# A minibinder against a Kribbella DUF3800 protein

Our target was a DUF3800 family protein from Kribbella sp. VKM Ac-2568, possibly just one domain of it.

Target sequence: MPVHVFVDENKSRGLTLAAAHVPADEVAVNRKALRSLLLPGQERLHFNNETHARRQRIIEVIKGFHLMVDLYRADTDTLAARHLCLQGIVRDIAPTAERLVIERDESILAQDRRLLHEARDRFGCFDTLRWDLLVPKADPLLWVPDAVVWSWVRGGRWRQAVAPFCQLRQV

The site spanned several strands and their neighboring loops and helices. It offered nonpolar side chains around M1, P23, L67 and M68, and a polar stretch comprising D70, D92, Q167 and R169. The binder, 70 residues long, met it mainly through helix 3, with helices 1 and 4 alongside.

Starting binder: MTNKEIWEKLKKLVGKKGSSKAIKKAIKKLAKSKNPQERLVALQFKRDYAQVKGKGFKEFEEKIIKNFLK

This is the structural model for those sequences.
Amino acid sequence: MPVHVFVDENKSRGLTLAAAHVPADEVAVNRKALRSLLLPGQERLHFNNETHARRQRIIEVIKGFHLMVDLYRADTDTLAARHLCLQGIVRDIAPTAERLVIERDESILAQDRRLLHEARDRFGCFDTLRWDLLVPKADPLLWVPDAVVWSWVRGGRWRQAVAPFCQLRQV
Amino acid sequence: MTNKEIWEKLKKLVGKKGSSKAIKKAIKKLAKSKNPQERLVALQFKRDYAQVKGKGFKEFEEKIIKNFLK
Repeated sequence: MPVHVFVDENKSRGLTLAAAHVPADEVAVNRKALRSLLLPGQERLHFNNETHARRQRIIEVIKGFHLMVDLYRADTDTLAARHLCLQGIVRDIAPTAERLVIERDESILAQDRRLLHEARDRFGCFDTLRWDLLVPKADPLLWVPDAVVWSWVRGGRWRQAVAPFCQLRQV
Repeated sequence: MTNKEIWEKLKKLVGKKGSSKAIKKAIKKLAKSKNPQERLVALQFKRDYAQVKGKGFKEFEEKIIKNFLK
């Protein structure tokens, strides 16, 4: 079964990357469901900027997807720690994923491109895995790891809501 | 269906022996499920079992519990 993977990070308490795994044949219907949550004039969901009522609604929509989320954590939020987490993601998805989408960060774009190129080669998926660095408005499925990573790091009932489809991974 | 419920289904498919062959067969069956969530999680189980380098069911289960149930 082909899989697409969508990645976001949270830096509130060290570094946490969320990698959301979605069946490739469900990405279009899931994108439509996510776009239906946009308020007038809103181009993307950004979970940190939402009210709790909307956060609960967004999570309920996400829970309706066929979905699994891997969480990668480091105690520091350095570029090196980010790159170790990204290498861990590519290592883990190399056998199964055909597409990896990561939120674009212009300040480290060259470094991210180099890392992803090297990681595909290192883990033997250069010809099978395509990666994209996109802004969130370009792909609504980036809103999923944004919501999940926020909820996990927040803890309490927010973590409880996402934990049933989350898994911790070692870097 | 939760990752925990799918893990319990895998355990029933593996049976009492817990041999490497039984584990691989159970994962392969789950990967062919009509349920897309079961197929998705089966890919994860395959990766996790490979990462314990085929040791045994005890080591596989310990990894799953550590990853899924925290």

Every structure and binding outcome here was computed, and none was measured. Each variant was compared with the parent sequence, the best design up to that point, and only improvements were carried forward.

## The middle of helix 3

We begin with Q44→H. Binder Q44 lay against target M68 and hydrogen-bonded to D70 and Q167. Grafting this edit onto the parent sequence improved its predicted grip, and it was kept. The histidine retained target M68 and Q167 and added a hydrogen bond to H21, while binder V41 reached M68. A ring that could both pack and hydrogen-bond probably suited this partly polar spot.

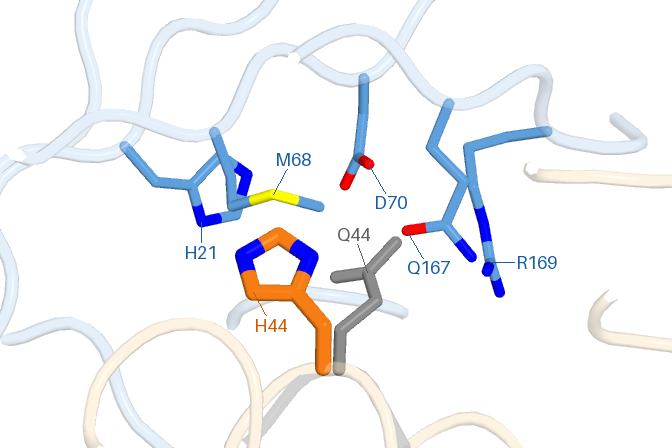
Q44→H beside target H21, M68, D70 and Q167, with the old side chain gray, the new one orange and target residues blue. In every panel, a dashed line is a polar contact in that particular model; the text counts only contacts that most of the models share.

Next came L43→E, at a leucine touching target M1 and T96. With this edit, the parent sequence remained the better predicted binder. Glutamate kept T96 but lost M1, and binder H44 traded its hydrogen bonds to target H21 and Q167 for one to D70. In this setting, the charge may have unsettled its neighbor.

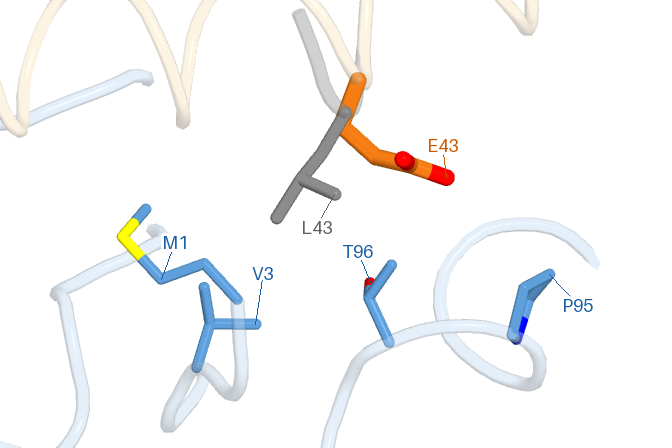
L43→E near target M1 and T96.

D48→H replaced an aspartate that hydrogen-bonded to target Q167 and formed a salt bridge with R169. It was strongly unfavorable for predicted binding. No reliable complex emerged, perhaps because this version of the binder had lost its only salt bridge to R169.

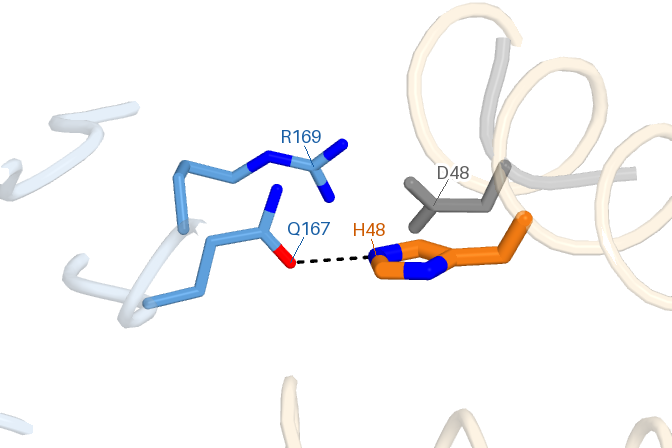
D48→H with target Q167 and R169.

## Helix 4 and the polar stretch

F68→I changed the binder's ring resting against target M68 and Q167. Once it was introduced, modelled binding weakened sharply. Isoleucine made no lasting contact, and binder H44 lost its hydrogen bonds. The shorter, branched side chain apparently could not stand in for a flat ring.

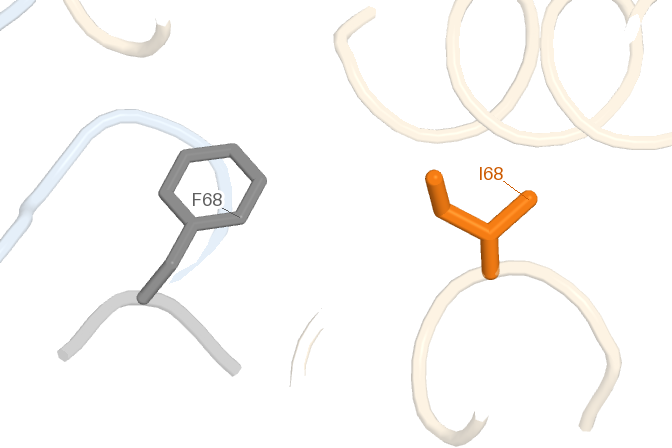
F68→I, with the old binder laid onto the new pose and no target residue near enough to draw.

In R47→Y/Q51→R/K70→L, binder R47 had paired with target D70, Q51 had hydrogen-bonded to D92 and R169, and K70 had touched W152. Grafting these edits on greatly loosened the predicted grip. Tyrosine moved to target P95, R51 paired with D92 but approached positively charged R91, and leucine found no stable partner. Losing the D70 salt bridge was one plausible cause among several.

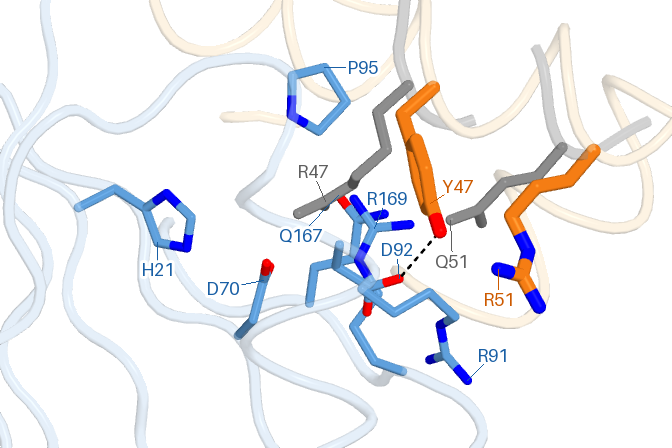
R47→Y/Q51→R among target D70, R91, D92, P95 and R169.

Q51→E altered that same glutamine, with its hydrogen bonds to target D92 and R169. The variant outperformed the parent sequence in the prediction and replaced it. Glutamate formed a salt bridge with R169, which seemingly outweighed the repulsion from nearby D92.

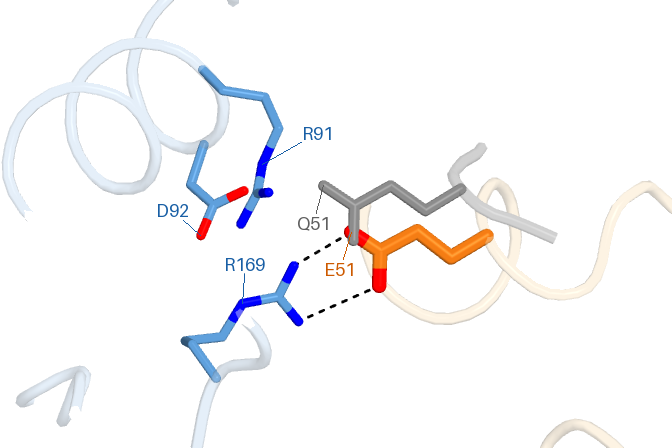
Q51→E with target R91, D92 and R169.

## Along helix 3

L43→E/H44→A/D48→H changed a leucine touching target T96, a histidine engaging H21, M68 and Q167, and an aspartate bonded to Q167 and R169. The combination was favorable for predicted binding and became the parent sequence. E43 kept target T96, A44 only grazed Q167, and H48 hydrogen-bonded to Q167. Binder N3 also gained a hydrogen bond to the backbone of target C166.

Notice that two of these edits had each lost alone. Perhaps binder E51 now covered target R169, freeing position 48, while alanine made room for its neighbors. No single edit could be credited.

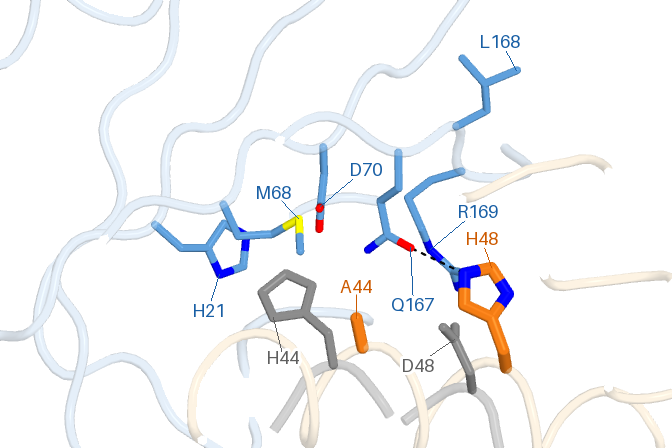
H44→A/D48→H beside target H21, M68, Q167 and R169.

L40→A shortened a leucine nestled among target M1, P23, H66 and L67. With it introduced, computed binding fell steeply. The binder had no convincing placement, presumably because a methyl group left this largely nonpolar hollow unfilled.

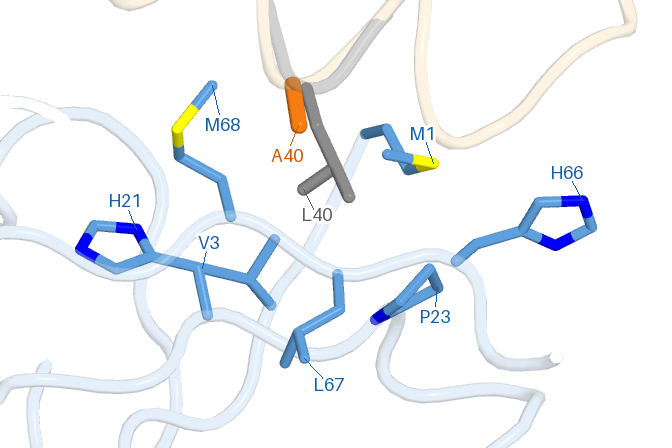
L40→A laid onto the earlier design's pose, near target M1, P23, H66 and L67.

Then came A44→G/R47→Y/K66→F. Binder A44 and K66 only brushed target Q167 and L168, respectively, while R47 paired with D70 and hydrogen-bonded to the D92 backbone. Grafting these edits on left the predicted grip far looser. The docking became uncertain. Arginine's bonds were gone and glycine may have destabilized the helix, but the effects could not be separated.

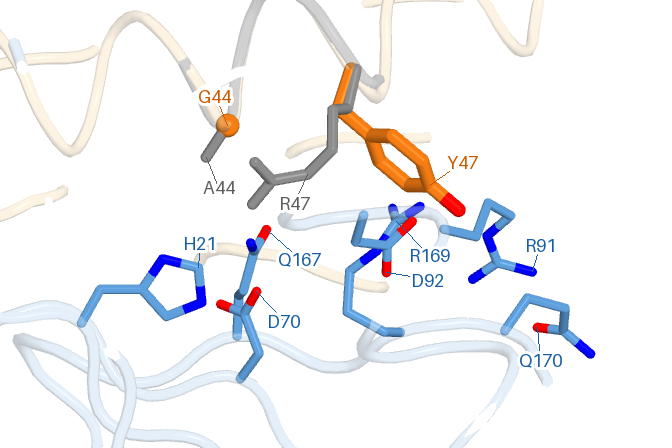
A44→G/R47→Y laid onto the earlier design's pose, near target D70, D92 and Q167.

L40→F returned to the leucine among target M1, P23, H66 and L67. The parent sequence stayed by far the better predicted binder. The ring reached further, to target V3, H21, V22 and M68, yet both it and binder Q37 lost H66. The wider contact did not explain the loss, though the extra bulk may have shifted the helix.

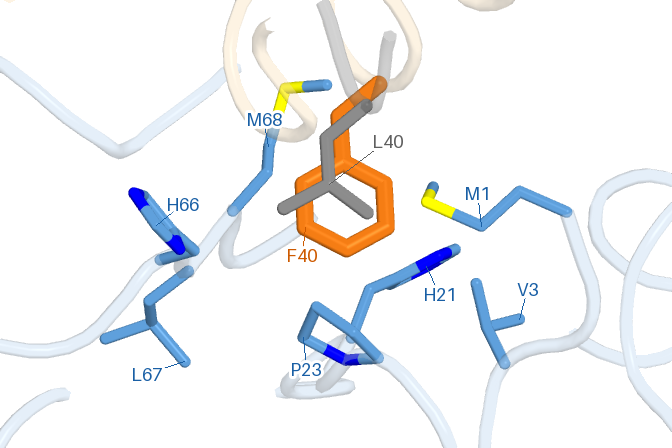
L40→F among target M1, V3, H21, P23, H66, L67 and M68.

## Where helices 3 and 4 met the target

F68→E put a charge in place of the binder's ring against target M68 and Q167. It was highly unfavorable for modelled binding. No dependable pose was found, and a carboxylate was probably a poor substitute for aromatic packing against methionine.

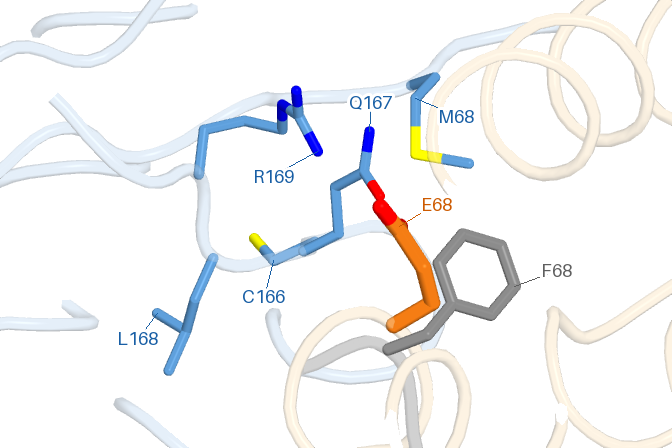
F68→E laid onto the earlier design's pose, near target M68 and Q167.

R47→A removed the side chain linking target D70 and the D92 backbone. When it was introduced, predicted binding weakened greatly. The binder adopted a different pose, with alanine against target L134 and A138, suggesting that arginine had helped fix its position.

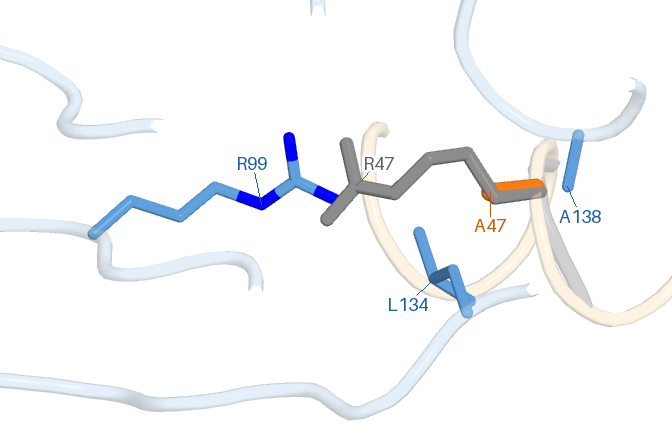
R47→A, with the old binder laid onto the new pose, near target R99, L134 and A138.

E51→A/F68→W/K70→Y changed the binder's salt bridge to target R169, its ring against M68 and Q167, and its lysine along W152 and L168. Grafting them on markedly loosened the computed grip. Alanine held no contact, tryptophan merely skimmed target C166 and Q167, and tyrosine grazed A163. Binder H48 gained a hydrogen bond to target R169, apparently too little compensation, and any of the edits could have been responsible.

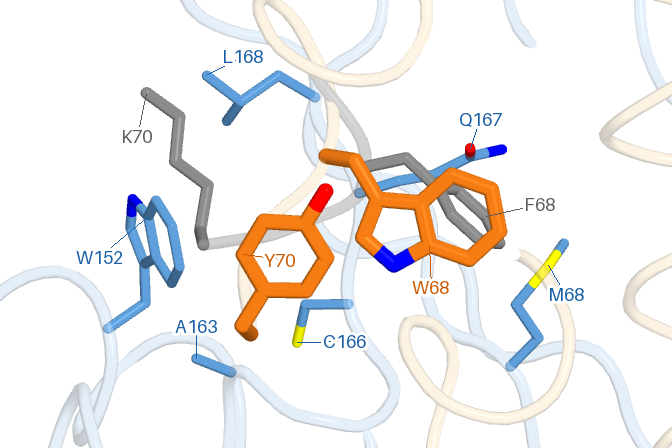
F68→W/K70→Y near target M68, W152, A163, C166, Q167 and L168.

E43→R reversed the charge of the glutamate touching target T96. The parent sequence was predicted to bind much better. The variant could not be placed reliably. Glutamate had made no salt bridge to the target, so the contacts left this result unexplained.

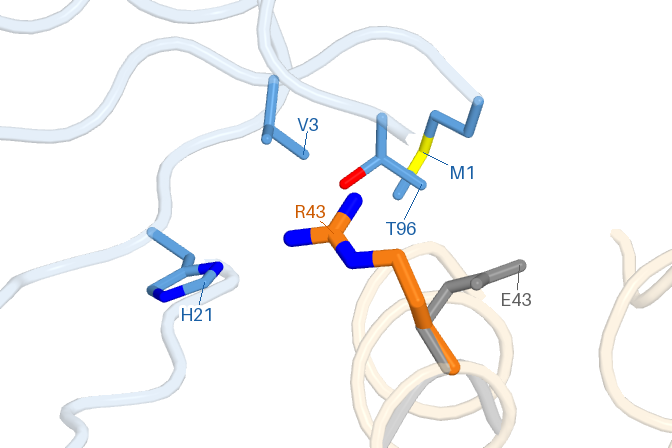
E43→R laid onto the earlier design's pose, near target M1, V3, H21 and T96.

R47→T put a small polar residue where arginine had engaged target D70 and D92. It was very unfavorable for predicted binding. Threonine only brushed target D92 and R169, probably lacking both the reach and the charge to pair with D70.

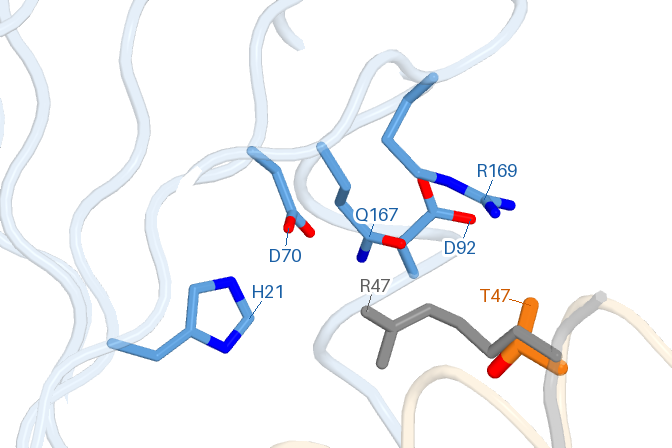
R47→T with target D70, D92 and R169.

R47→E reversed the charge of that same partner of target D70 and D92. With this edit introduced, modelled binding dropped sharply. No trustworthy arrangement appeared. Facing these aspartates, glutamate likely turned attraction into repulsion, despite target R169 nearby.

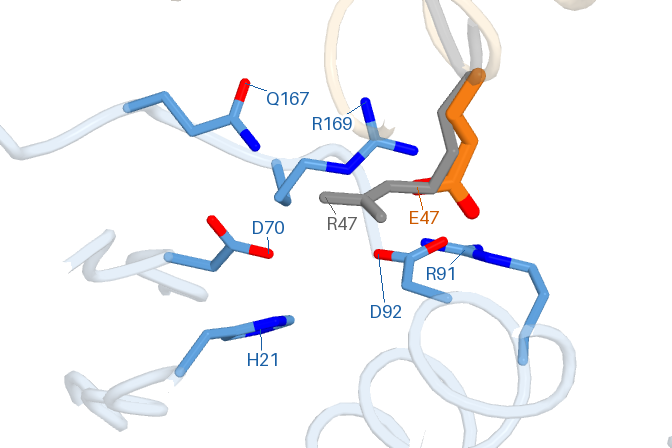
R47→E laid onto the earlier design's pose, near target D70, D92 and R169.

## The nonpolar hollow and helix 1

L40→T replaced the leucine seated among target M1, P23, H66 and L67. Grafting it on loosened the predicted grip considerably. The complex was poorly defined, and threonine was probably too short and polar for this hollow.

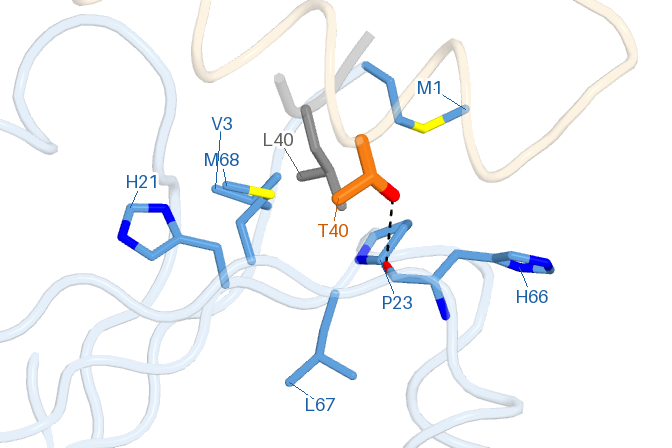
L40→T near target M1, P23, H66 and L67.

N3→Q/L40→M/E51→N changed that leucine, the glutamate paired with target R169, and an asparagine that touched F165 and hydrogen-bonded to the backbone of P164 and C166. The parent sequence remained much the better binder in the prediction. The variant found no credible pose. Altered reach, looser packing and a lost charge might each have contributed.

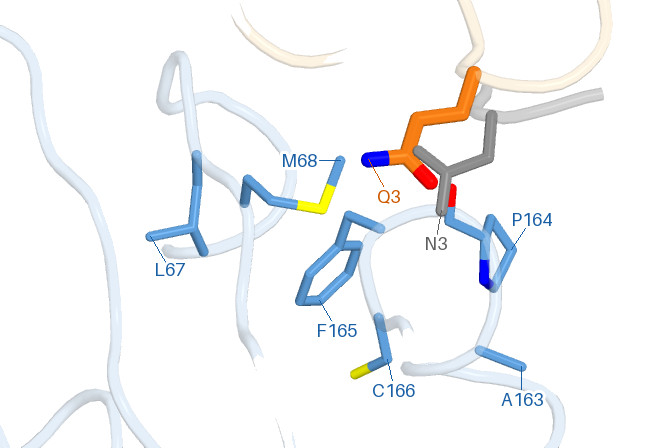
N3→Q laid onto the earlier design's pose, near target P164, F165 and C166.

## What this target wanted

The best design overall differed from the start by L43→E/Q44→A/D48→H/Q51→E. It was predicted to bind far better, with a confidently modelled interface.

Final binder: MTNKEIWEKLKKLVGKKGSSKAIKKAIKKLAKSKNPQERLVAEAFKRHYAEVKGKGFKEFEEKIIKNFLK

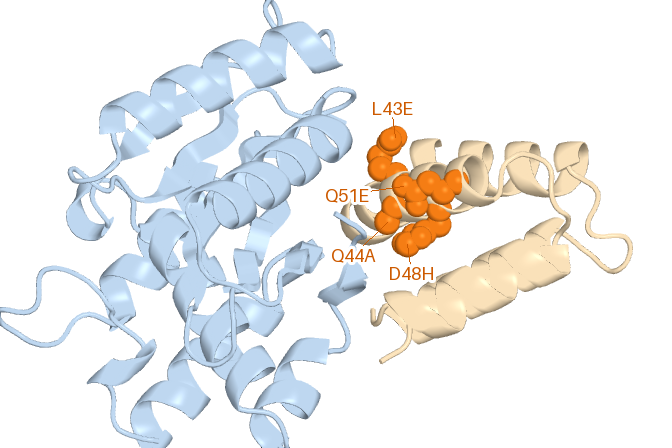
The final complex, with the target pale blue, the binder pale orange and side chains that differ from the start as orange spheres.

The predictions favored leucine at binder position 40, in the hollow of target M1, P23, H66 and L67. They favored arginine at 47, long and positive enough to join target D70 and the D92 backbone, and phenylalanine at 68 against target M68 and Q167. Glutamate at 51 gave target R169 an acidic partner.

Binder positions 43, 44 and 48 were best treated as a group: glutamate, alanine and histidine were favored together, with E51 present. Binder N3 and N67 added backbone hydrogen bonds to target P164 and L168, and K70 lay along W152, though none was tested alone.

The predictions argued against smaller, polar or bulkier residues at binder position 40, short or acidic ones at 47, isoleucine or glutamate at 68, and arginine at 43. A good fit appeared to matter more than touching more of the target.